Student: How does a binder grip a site where greasy helix faces lie beside a strand edge, with exposed backbone groups and arginines nearby?

Tutor: It has to cover the grease without leaving polar groups buried and unpaired. Our target is an ACT domain-containing protein from Rhodobacterales. All the structures and binding effects here come from prediction, not laboratory testing.

Student: The target sequence is: MRDNVAELDNHEWANASRVPVAQILDSRAAFPSQQLSFDILLESDEPWHGLELCAQLTRKGLLVRNIVYRDPGRILLQFQDDRSIAPQELADLFDSSSQVCVSRWTTVLGGTA

The starting minibinder, our first template, is: NSEEKGKEEFEKFLKAIEEPGPNFEFDEDAILAIVLFIADKLKKGEKGFEEFAKRLERFKGNKMAQAFFEWLLPIVPEKYRKALEKELEEIKQ

Modelled complex:
Amino acid sequence: MRDNVAELDNHEWANASRVPVAQILDSRAAFPSQQLSFDILLESDEPWHGLELCAQLTRKGLLVRNIVYRDPGRILLQFQDDRSIAPQELADLFDSSSQVCVSRWTTVLGGTA
Amino acid sequence: NSEEKGKEEFEKFLKAIEEPGPNFEFDEDAILAIVLFIADKLKKGEKGFEEFAKRLERFKGNKMAQAFFEWLLPIVPEKYRKALEKELEEIKQ
Repeated sequence: MRDNVAELDNHEWANASRVPVAQILDSRAAFPSQQLSFDILLESDEPWHGLELCAQLTRKGLLVRNIVYRDPGRILLQFQDDRSIAPQELADLFDSSSQVCVSRWTTVLGGTA
Repeated sequence: NSEEKGKEEFEKFLKAIEEPGPNFEFDEDAILAIVLFIADKLKKGEKGFEEFAKRLERFKGNKMAQAFFEWLLPIVPEKYRKALEKELEEIKQ
């Protein structure tokens, strides 16, 4: 449970974009001097795709804070925002990982290491 | 000590990926501990590296193990990265 961090935006969707680019831009603009993080629920038929995504994030210089495998087909991923990376680059990265589906994206304030 | 924690976290991961439907979690501290443990094995030269590689032999063809080590590559100190890449290619067979 993430009760000790501020939840800025929680986005669940069935047919929407996988990465909420506009909402991330809005959050960055609203809190320009503060560290943001992303709490993400992933769904995949093959569990290794979650770790492959972690590798892609890390190669982009993004810091993975936590990854959790608890329920079959579901992966919880937390990574730190990097303001030098345009949110569209995140969308492109997740699009290239077509075997992993983002079912929830929560932008949070804090989530420091 | 940090080497013991890294070994413990590494062995916990290997055990978890042998189960149907993996059940595990890594936070930043566990990832770092594993990276330092692996770096220590790589730094001990051919013999330490051989013992590490033998532990991974049963995971040859295991996609979870491959993806995990692909993730650790950019985190591992640069001077050990090529050695780890070499072992990963052997595991992918």

Say what the binder swaps Phe24Val/Lys63Leu do to the interaction.

Tutor: They are predicted to loosen it greatly. Strand residue 24 still pairs with the target's Tyr69, and helix residue 63 still meets its Trp48. Despite new contacts elsewhere, binder Pro22 loses its packing and Glu25 its salt bridge, which may contribute.

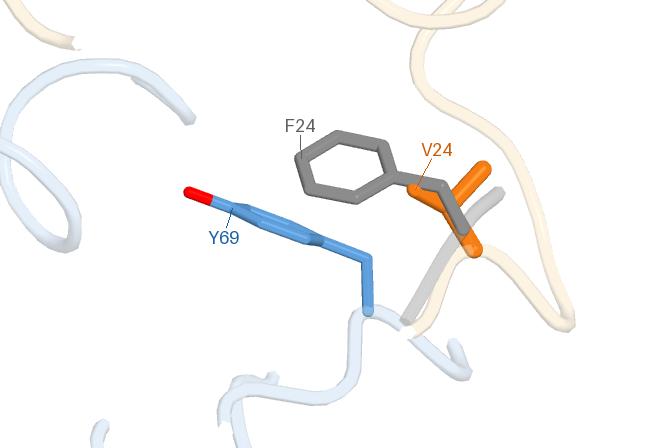
Phe24Val beside target Tyr69, with old side chains gray, new ones orange and target residues blue. Here and below, any dashes link polar atoms that lie close in one sampled model; the text goes by what most predictions agree on, which may be fewer bonds.

Student: Is the Pro22Met/Lys63Ser/Pro74Asp/Ile75Ser variant a weaker or stronger partner?

Tutor: Much weaker, the prediction suggests. Asp74 takes over binder Glu70's salt bridge to target Arg59. Ser75 hardly reaches the target's Thr58, and loop residue 22 leaves its Tyr69, so lost nonpolar cover is a plausible cause.

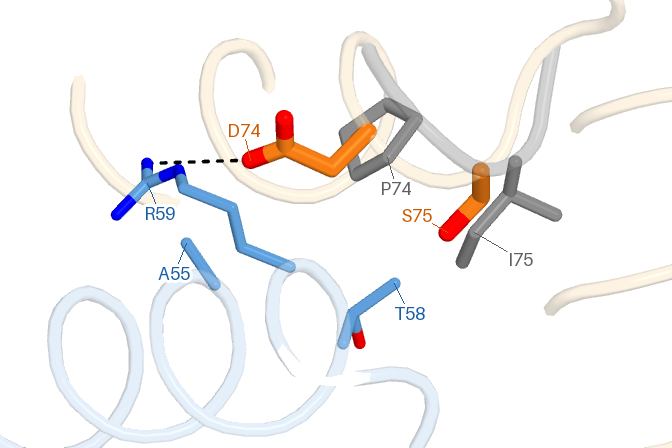
Pro74Asp/Ile75Ser near target Thr58 and Arg59.

Student: Your verdict on Glu25Arg/Met64Leu/Ala67Glu/Trp71Phe: help, hindrance or neither?

Tutor: A major predicted hindrance, with no reliable docking. Arg25 puts a like charge where glutamate paired with target Arg70, Glu67 brings charge toward target Leu51, and Phe71 lacks tryptophan's hydrogen-bonding ring nitrogen. Any could matter.

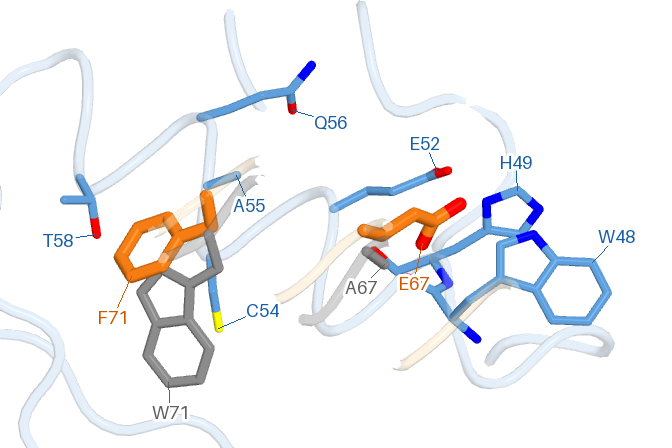
Trp71Phe/Ala67Glu overlaid on the template's pose, near target Trp48, Ala55 and Thr58.

Student: True or false: with Phe24Arg/Glu25Lys, the binder no longer binds as well as the template.

Tutor: True, it is predicted to bind far less well. Backbone pairing with target Tyr69 survives, but the salt bridge to Arg70 goes, as does binder Pro22's packing. Added positive charge probably suits this arginine-bearing sheet poorly here.

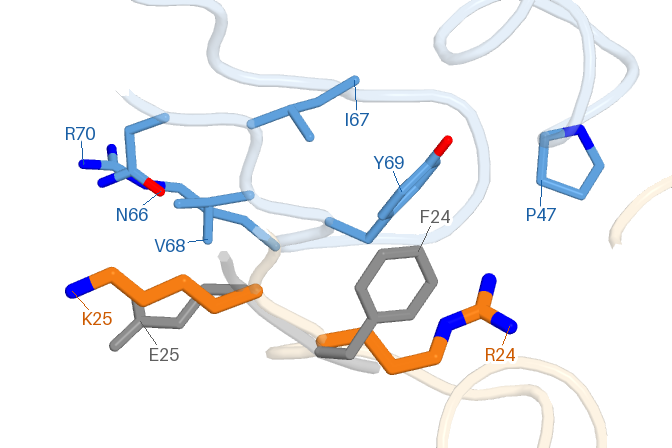
Phe24Arg/Glu25Lys near target Val68, Tyr69 and Arg70.

Student: Assess whether Asn23Lys/Asp27Asn is likely to gain or lose affinity.

Tutor: It is predicted to gain, and becomes the template. Both old residues only grazed the target. Now Lys23, in the loop, lies against target Arg70, presumably through its hydrocarbon stem, while strand residue Asn27 makes a backbone hydrogen bond with target Asn66. Either swap could be responsible.

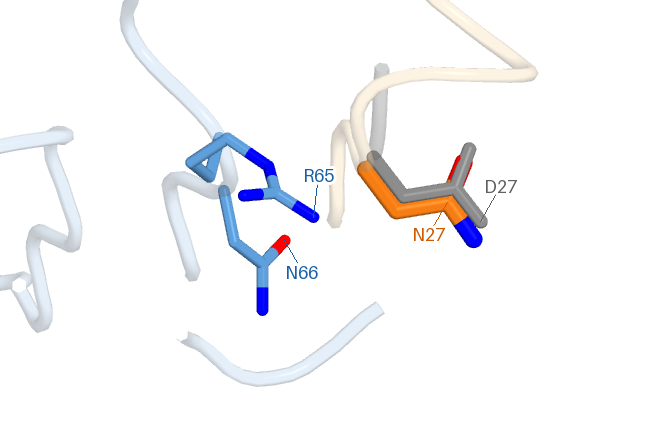
Asp27Asn beside target Arg65 and Asn66.

Student: What does Glu28Leu/Trp71Phe do to the interaction?

Tutor: It loosens it in the model. Leu28, at the start of a helix, keeps the backbone bond to target Arg65 but cannot form glutamate's salt bridge. The smaller ring at 71 no longer reaches target Leu51, and binder Asn27 loses its hydrogen bond.

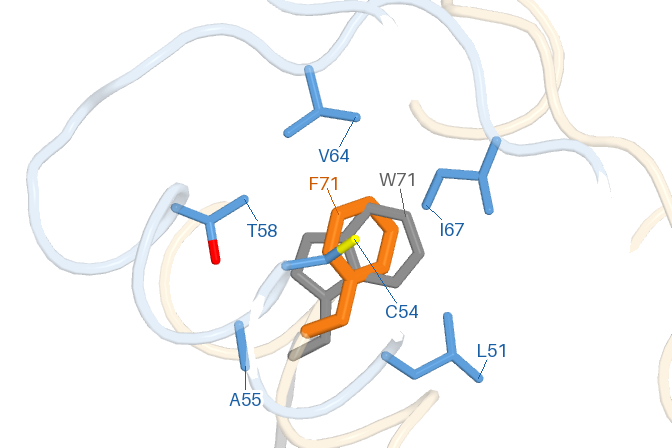
Trp71Phe among target Leu51, Cys54, Thr58 and Ile67.

Student: Is Asn27Val/Glu28Asp/Ile31Phe/Leu73Trp weaker or stronger?

Tutor: Far weaker by prediction, and its placement is uncertain. Asp28 may be too short for glutamate's link to target Arg65, while positions 31 and 73, previously at the interface's fringe, must accommodate large rings.

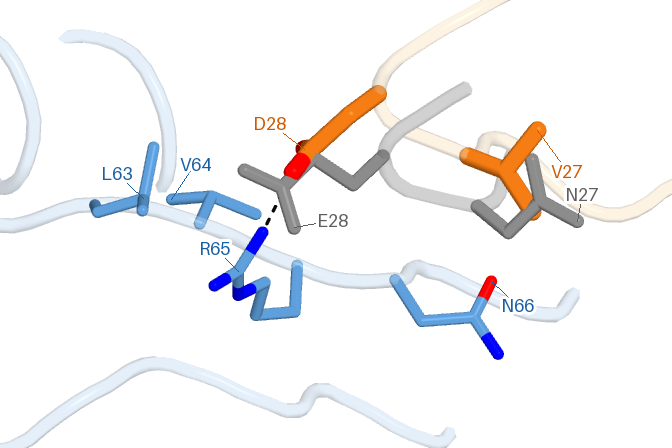
Asn27Val/Glu28Asp near target Arg65 and Asn66.

Student: How would you judge Ala67Gly/Trp71Phe?

Tutor: A severe hindrance, as modelled. Both helix positions let go of target Leu51, as does binder Phe13, and the hydrogen bond to target Thr58 vanishes. Shrinking both residues probably leaves that patch poorly covered.

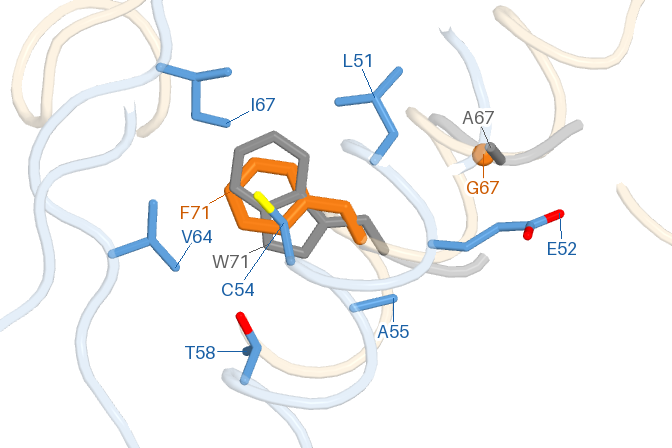
Ala67Gly/Trp71Phe around target Leu51, Ala55 and Thr58.

Student: True or false: Lys23Phe/Phe26His/Lys63Asn/Met64Arg binds less well than the template.

Tutor: True, much less well in the prediction, which finds no dependable arrangement. Met64 nestled among the target's Pro47, Trp48, Leu51 and Tyr69, an unpromising home for arginine's charge, though the other swaps may share the blame.

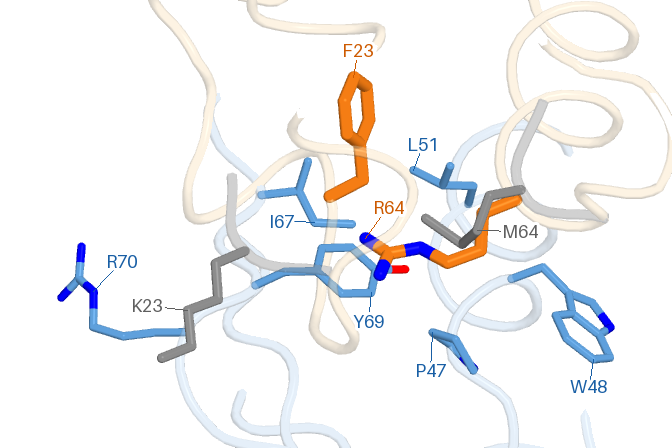
Met64Arg/Lys23Phe overlaid on the template's pose, near target Trp48, Leu51 and Arg70.

Student: Should Pro22Gly/Lys23His/Glu28Lys/Phe68Val gain or lose affinity?

Tutor: Expect a large loss. Lys28 keeps the backbone bond to target Arg65 but replaces attraction with likely repulsion. Gly22 leaves target Pro47, and binder Phe13 slips off target Leu51.

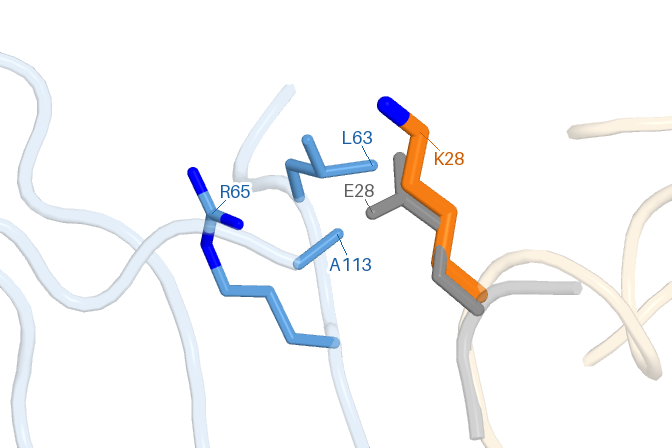
Glu28Lys near target Leu63 and Arg65.

Student: Tell me what Glu25Gln/Phe26Thr does to the interaction.

Tutor: It loosens it sharply in the model, leaving no trustworthy complex. Glu25 hydrogen-bonded to target Asn66, and Phe26 rested on target Ile67. Threonine may be too small and polar for that spot.

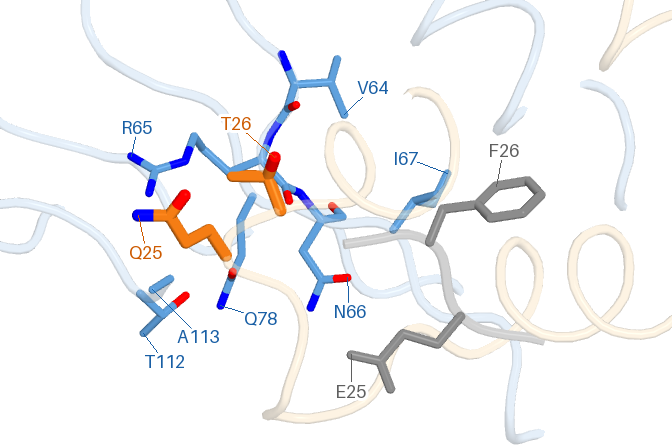
Glu25Gln/Phe26Thr overlaid on the template's pose, near target Asn66 and Ile67.

Student: Does Phe26Arg/Asn27Glu make a weaker or stronger partner?

Tutor: A far weaker one, computationally, with its position unresolved. These residues bonded to the target's Ile67 and Asn66. Burying arginine where phenylalanine sat could disrupt that strand pairing.

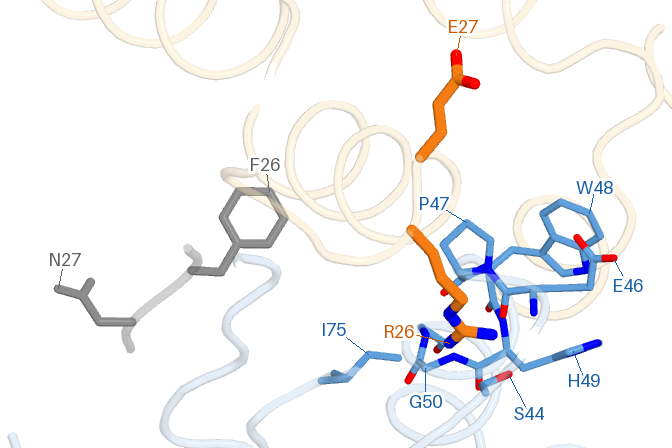
Phe26Arg/Asn27Glu overlaid on the template's pose, with target Pro47, Trp48 and Leu51.

Student: Is Lys63Ser/Leu73Trp a help, a hindrance or neither?

Tutor: A large predicted hindrance, without a credible binding mode. Serine lacks the long stem that lysine laid on target Trp48, and Leu73 only brushed target Arg59. Those modest contacts don't explain so big a change.

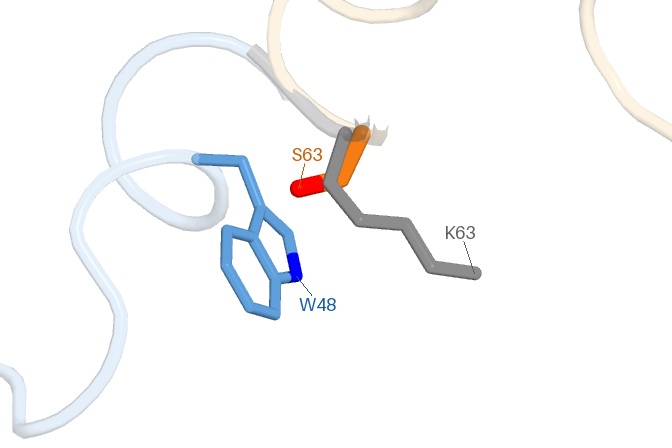
Lys63Ser overlaid on the template's pose, beside target Trp48.

Student: True or false: Phe26Leu/Met64Phe/Ala67Gly/Ile75Leu falls short of the template.

Tutor: False; it is predicted to bind better and becomes the template. Phe64 meets the same target residues as methionine, Pro47, Trp48, Leu51 and Tyr69, perhaps fitting their rings more snugly. Leu26 keeps its backbone bond to target Ile67 but not the packing, Leu75 stays on Thr58, and Gly67 withdraws from Leu51. No swap earns sole credit, but glycine is evidently tolerable in this setting, with Trp71 present.

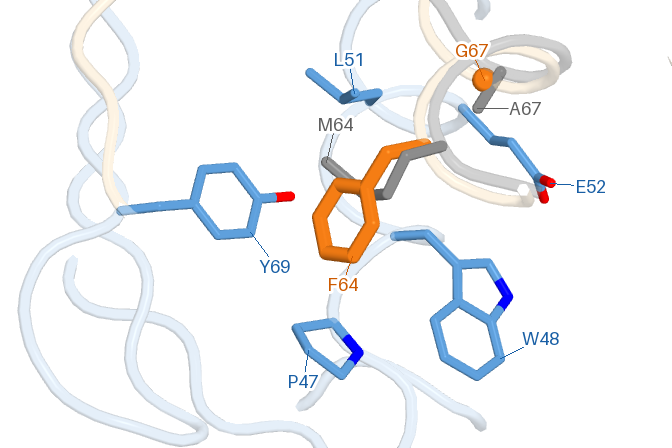
Met64Phe/Ala67Gly near target Pro47, Trp48, Leu51 and Tyr69.

Student: Is Lys63Pro/Phe64Asn likely to gain or lose affinity?

Tutor: Likely to lose a great deal; the model cannot place it reliably. Proline may distort the helix beside target Trp48, and asparagine offers a small polar group where Phe64 covered a nonpolar patch.

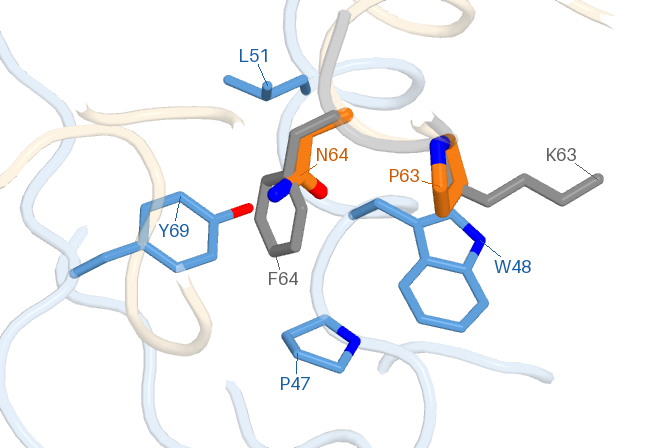
Lys63Pro/Phe64Asn overlaid on the template's pose, near target Trp48 and Leu51.

Student: Say what Glu25Gln/Gly67Ala/Phe69Leu/Trp71Val does to the interaction.

Tutor: It is computed to loosen it greatly. Gln25 still bonds to target Asn66 and Ala67 regains Leu51, but Val71 gives up the target's Leu51, Val64 and Ile67. That lost reach seems the likeliest cause, though binder residue 69, with no steady target contact, might affect folding.

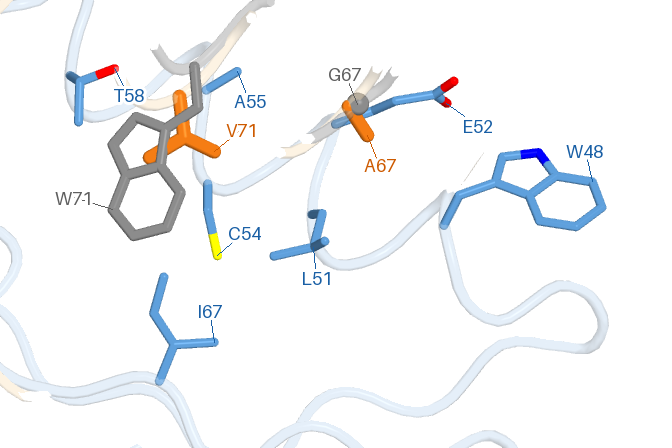
Trp71Val/Gly67Ala near target Leu51, Cys54 and Ile67.

Student: Is Phe64Trp/Gly67Met a weaker or stronger partner?

Tutor: Apparently neither, by prediction, so the template stays. Trp64 loses target Leu51, while Met67 picks it up along with Trp48 and Glu52. The neighbors may compensate for each other.

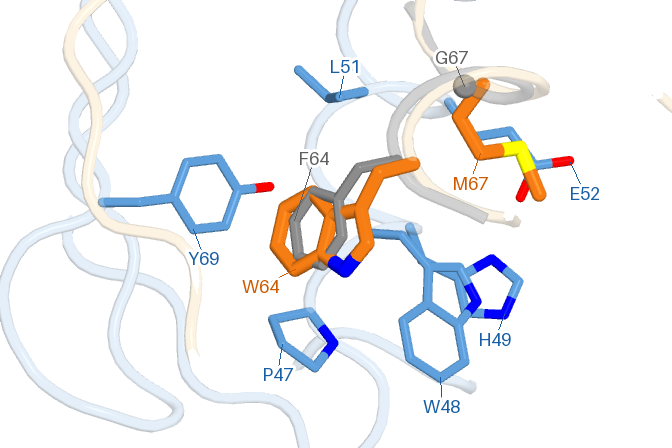
Phe64Trp/Gly67Met around target Trp48, Leu51 and Glu52.

Student: What is your verdict on Glu25Leu/Glu28Lys/Lys63Glu/Phe64Val?

Tutor: A serious predicted hindrance, with no convincing fit. Leu25 cannot make a side-chain hydrogen bond to target Asn66, Lys28 reverses the charge facing Arg65, and Val64 offers less surface for Trp48 and its neighbors. Their effects cannot be separated.

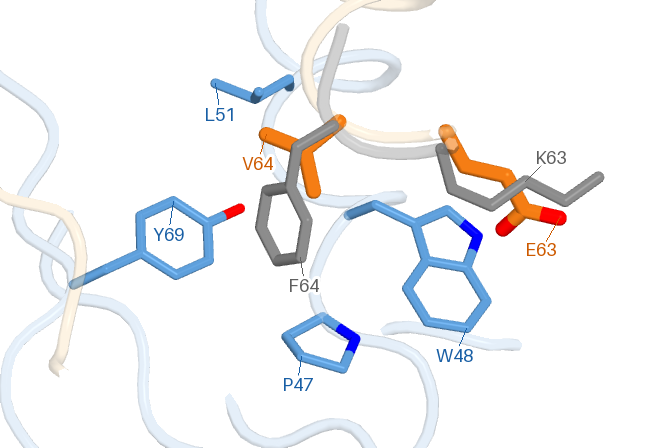
Phe64Val/Lys63Glu overlaid on the template's pose, near target Pro47, Trp48 and Tyr69.

Student: True or false: Leu26Met/Leu75Ile binds less well than the template.

Tutor: False; predicted binding is about equal, and the template stands. Met26 preserves the backbone bond to target Ile67, while Ile75 eases away from target Thr58. Both positions seem to accept similar nonpolar residues.

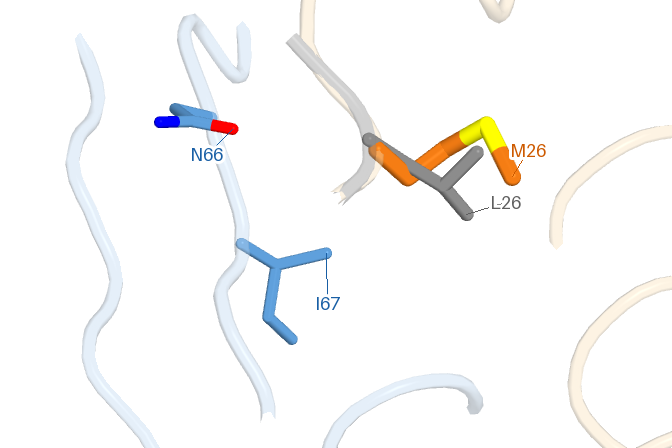
Leu26Met beside target Asn66 and Ile67.

Student: Which design comes out best overall?

Tutor: The one carrying Asn23Lys/Phe26Leu/Asp27Asn/Met64Phe/Ala67Gly/Ile75Leu. It is predicted to bind far better than the start, with a confidently modelled interface: NSEEKGKEEFEKFLKAIEEPGPKFELNEDAILAIVLFIADKLKKGEKGFEEFAKRLERFKGNKFAQGFFEWLLPLVPEKYRKALEKELEEIKQ

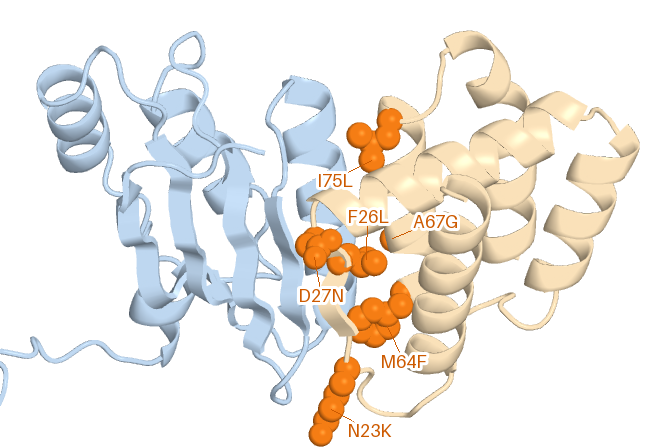
The final complex, with the target pale blue, the binder pale orange and side chains that differ from the start as orange spheres.

Student: So what does this target want from a binder?

Tutor: The predictions favor a strand and a helix working together. Binder residues 24 to 28 pair with the target's edge from Arg65 to Tyr69, with phenylalanine at 24, a sizeable nonpolar residue at 26, and glutamate at 25 and 28 for the target's Asn66 and Arg65. Lys23 and Asn27 are favored as a pair.

On the helix, they favor an aromatic residue at 64 against the target's Pro47, Trp48 and Tyr69, and tryptophan at 71 spanning its Leu51, Val64 and Ile67 while hydrogen-bonding to Thr58. Keep Lys63 on the target's Trp48, Glu70 by its Arg59, and Pro74 with a nonpolar residue 75 near its Thr58. Position 67 can vary with its neighbors.

They disfavor polar or charged residues at 26 and 64, positive charge at 25 and 28, and anything smaller at 71. Since every variant combines swaps, each of these preferences remains an inference.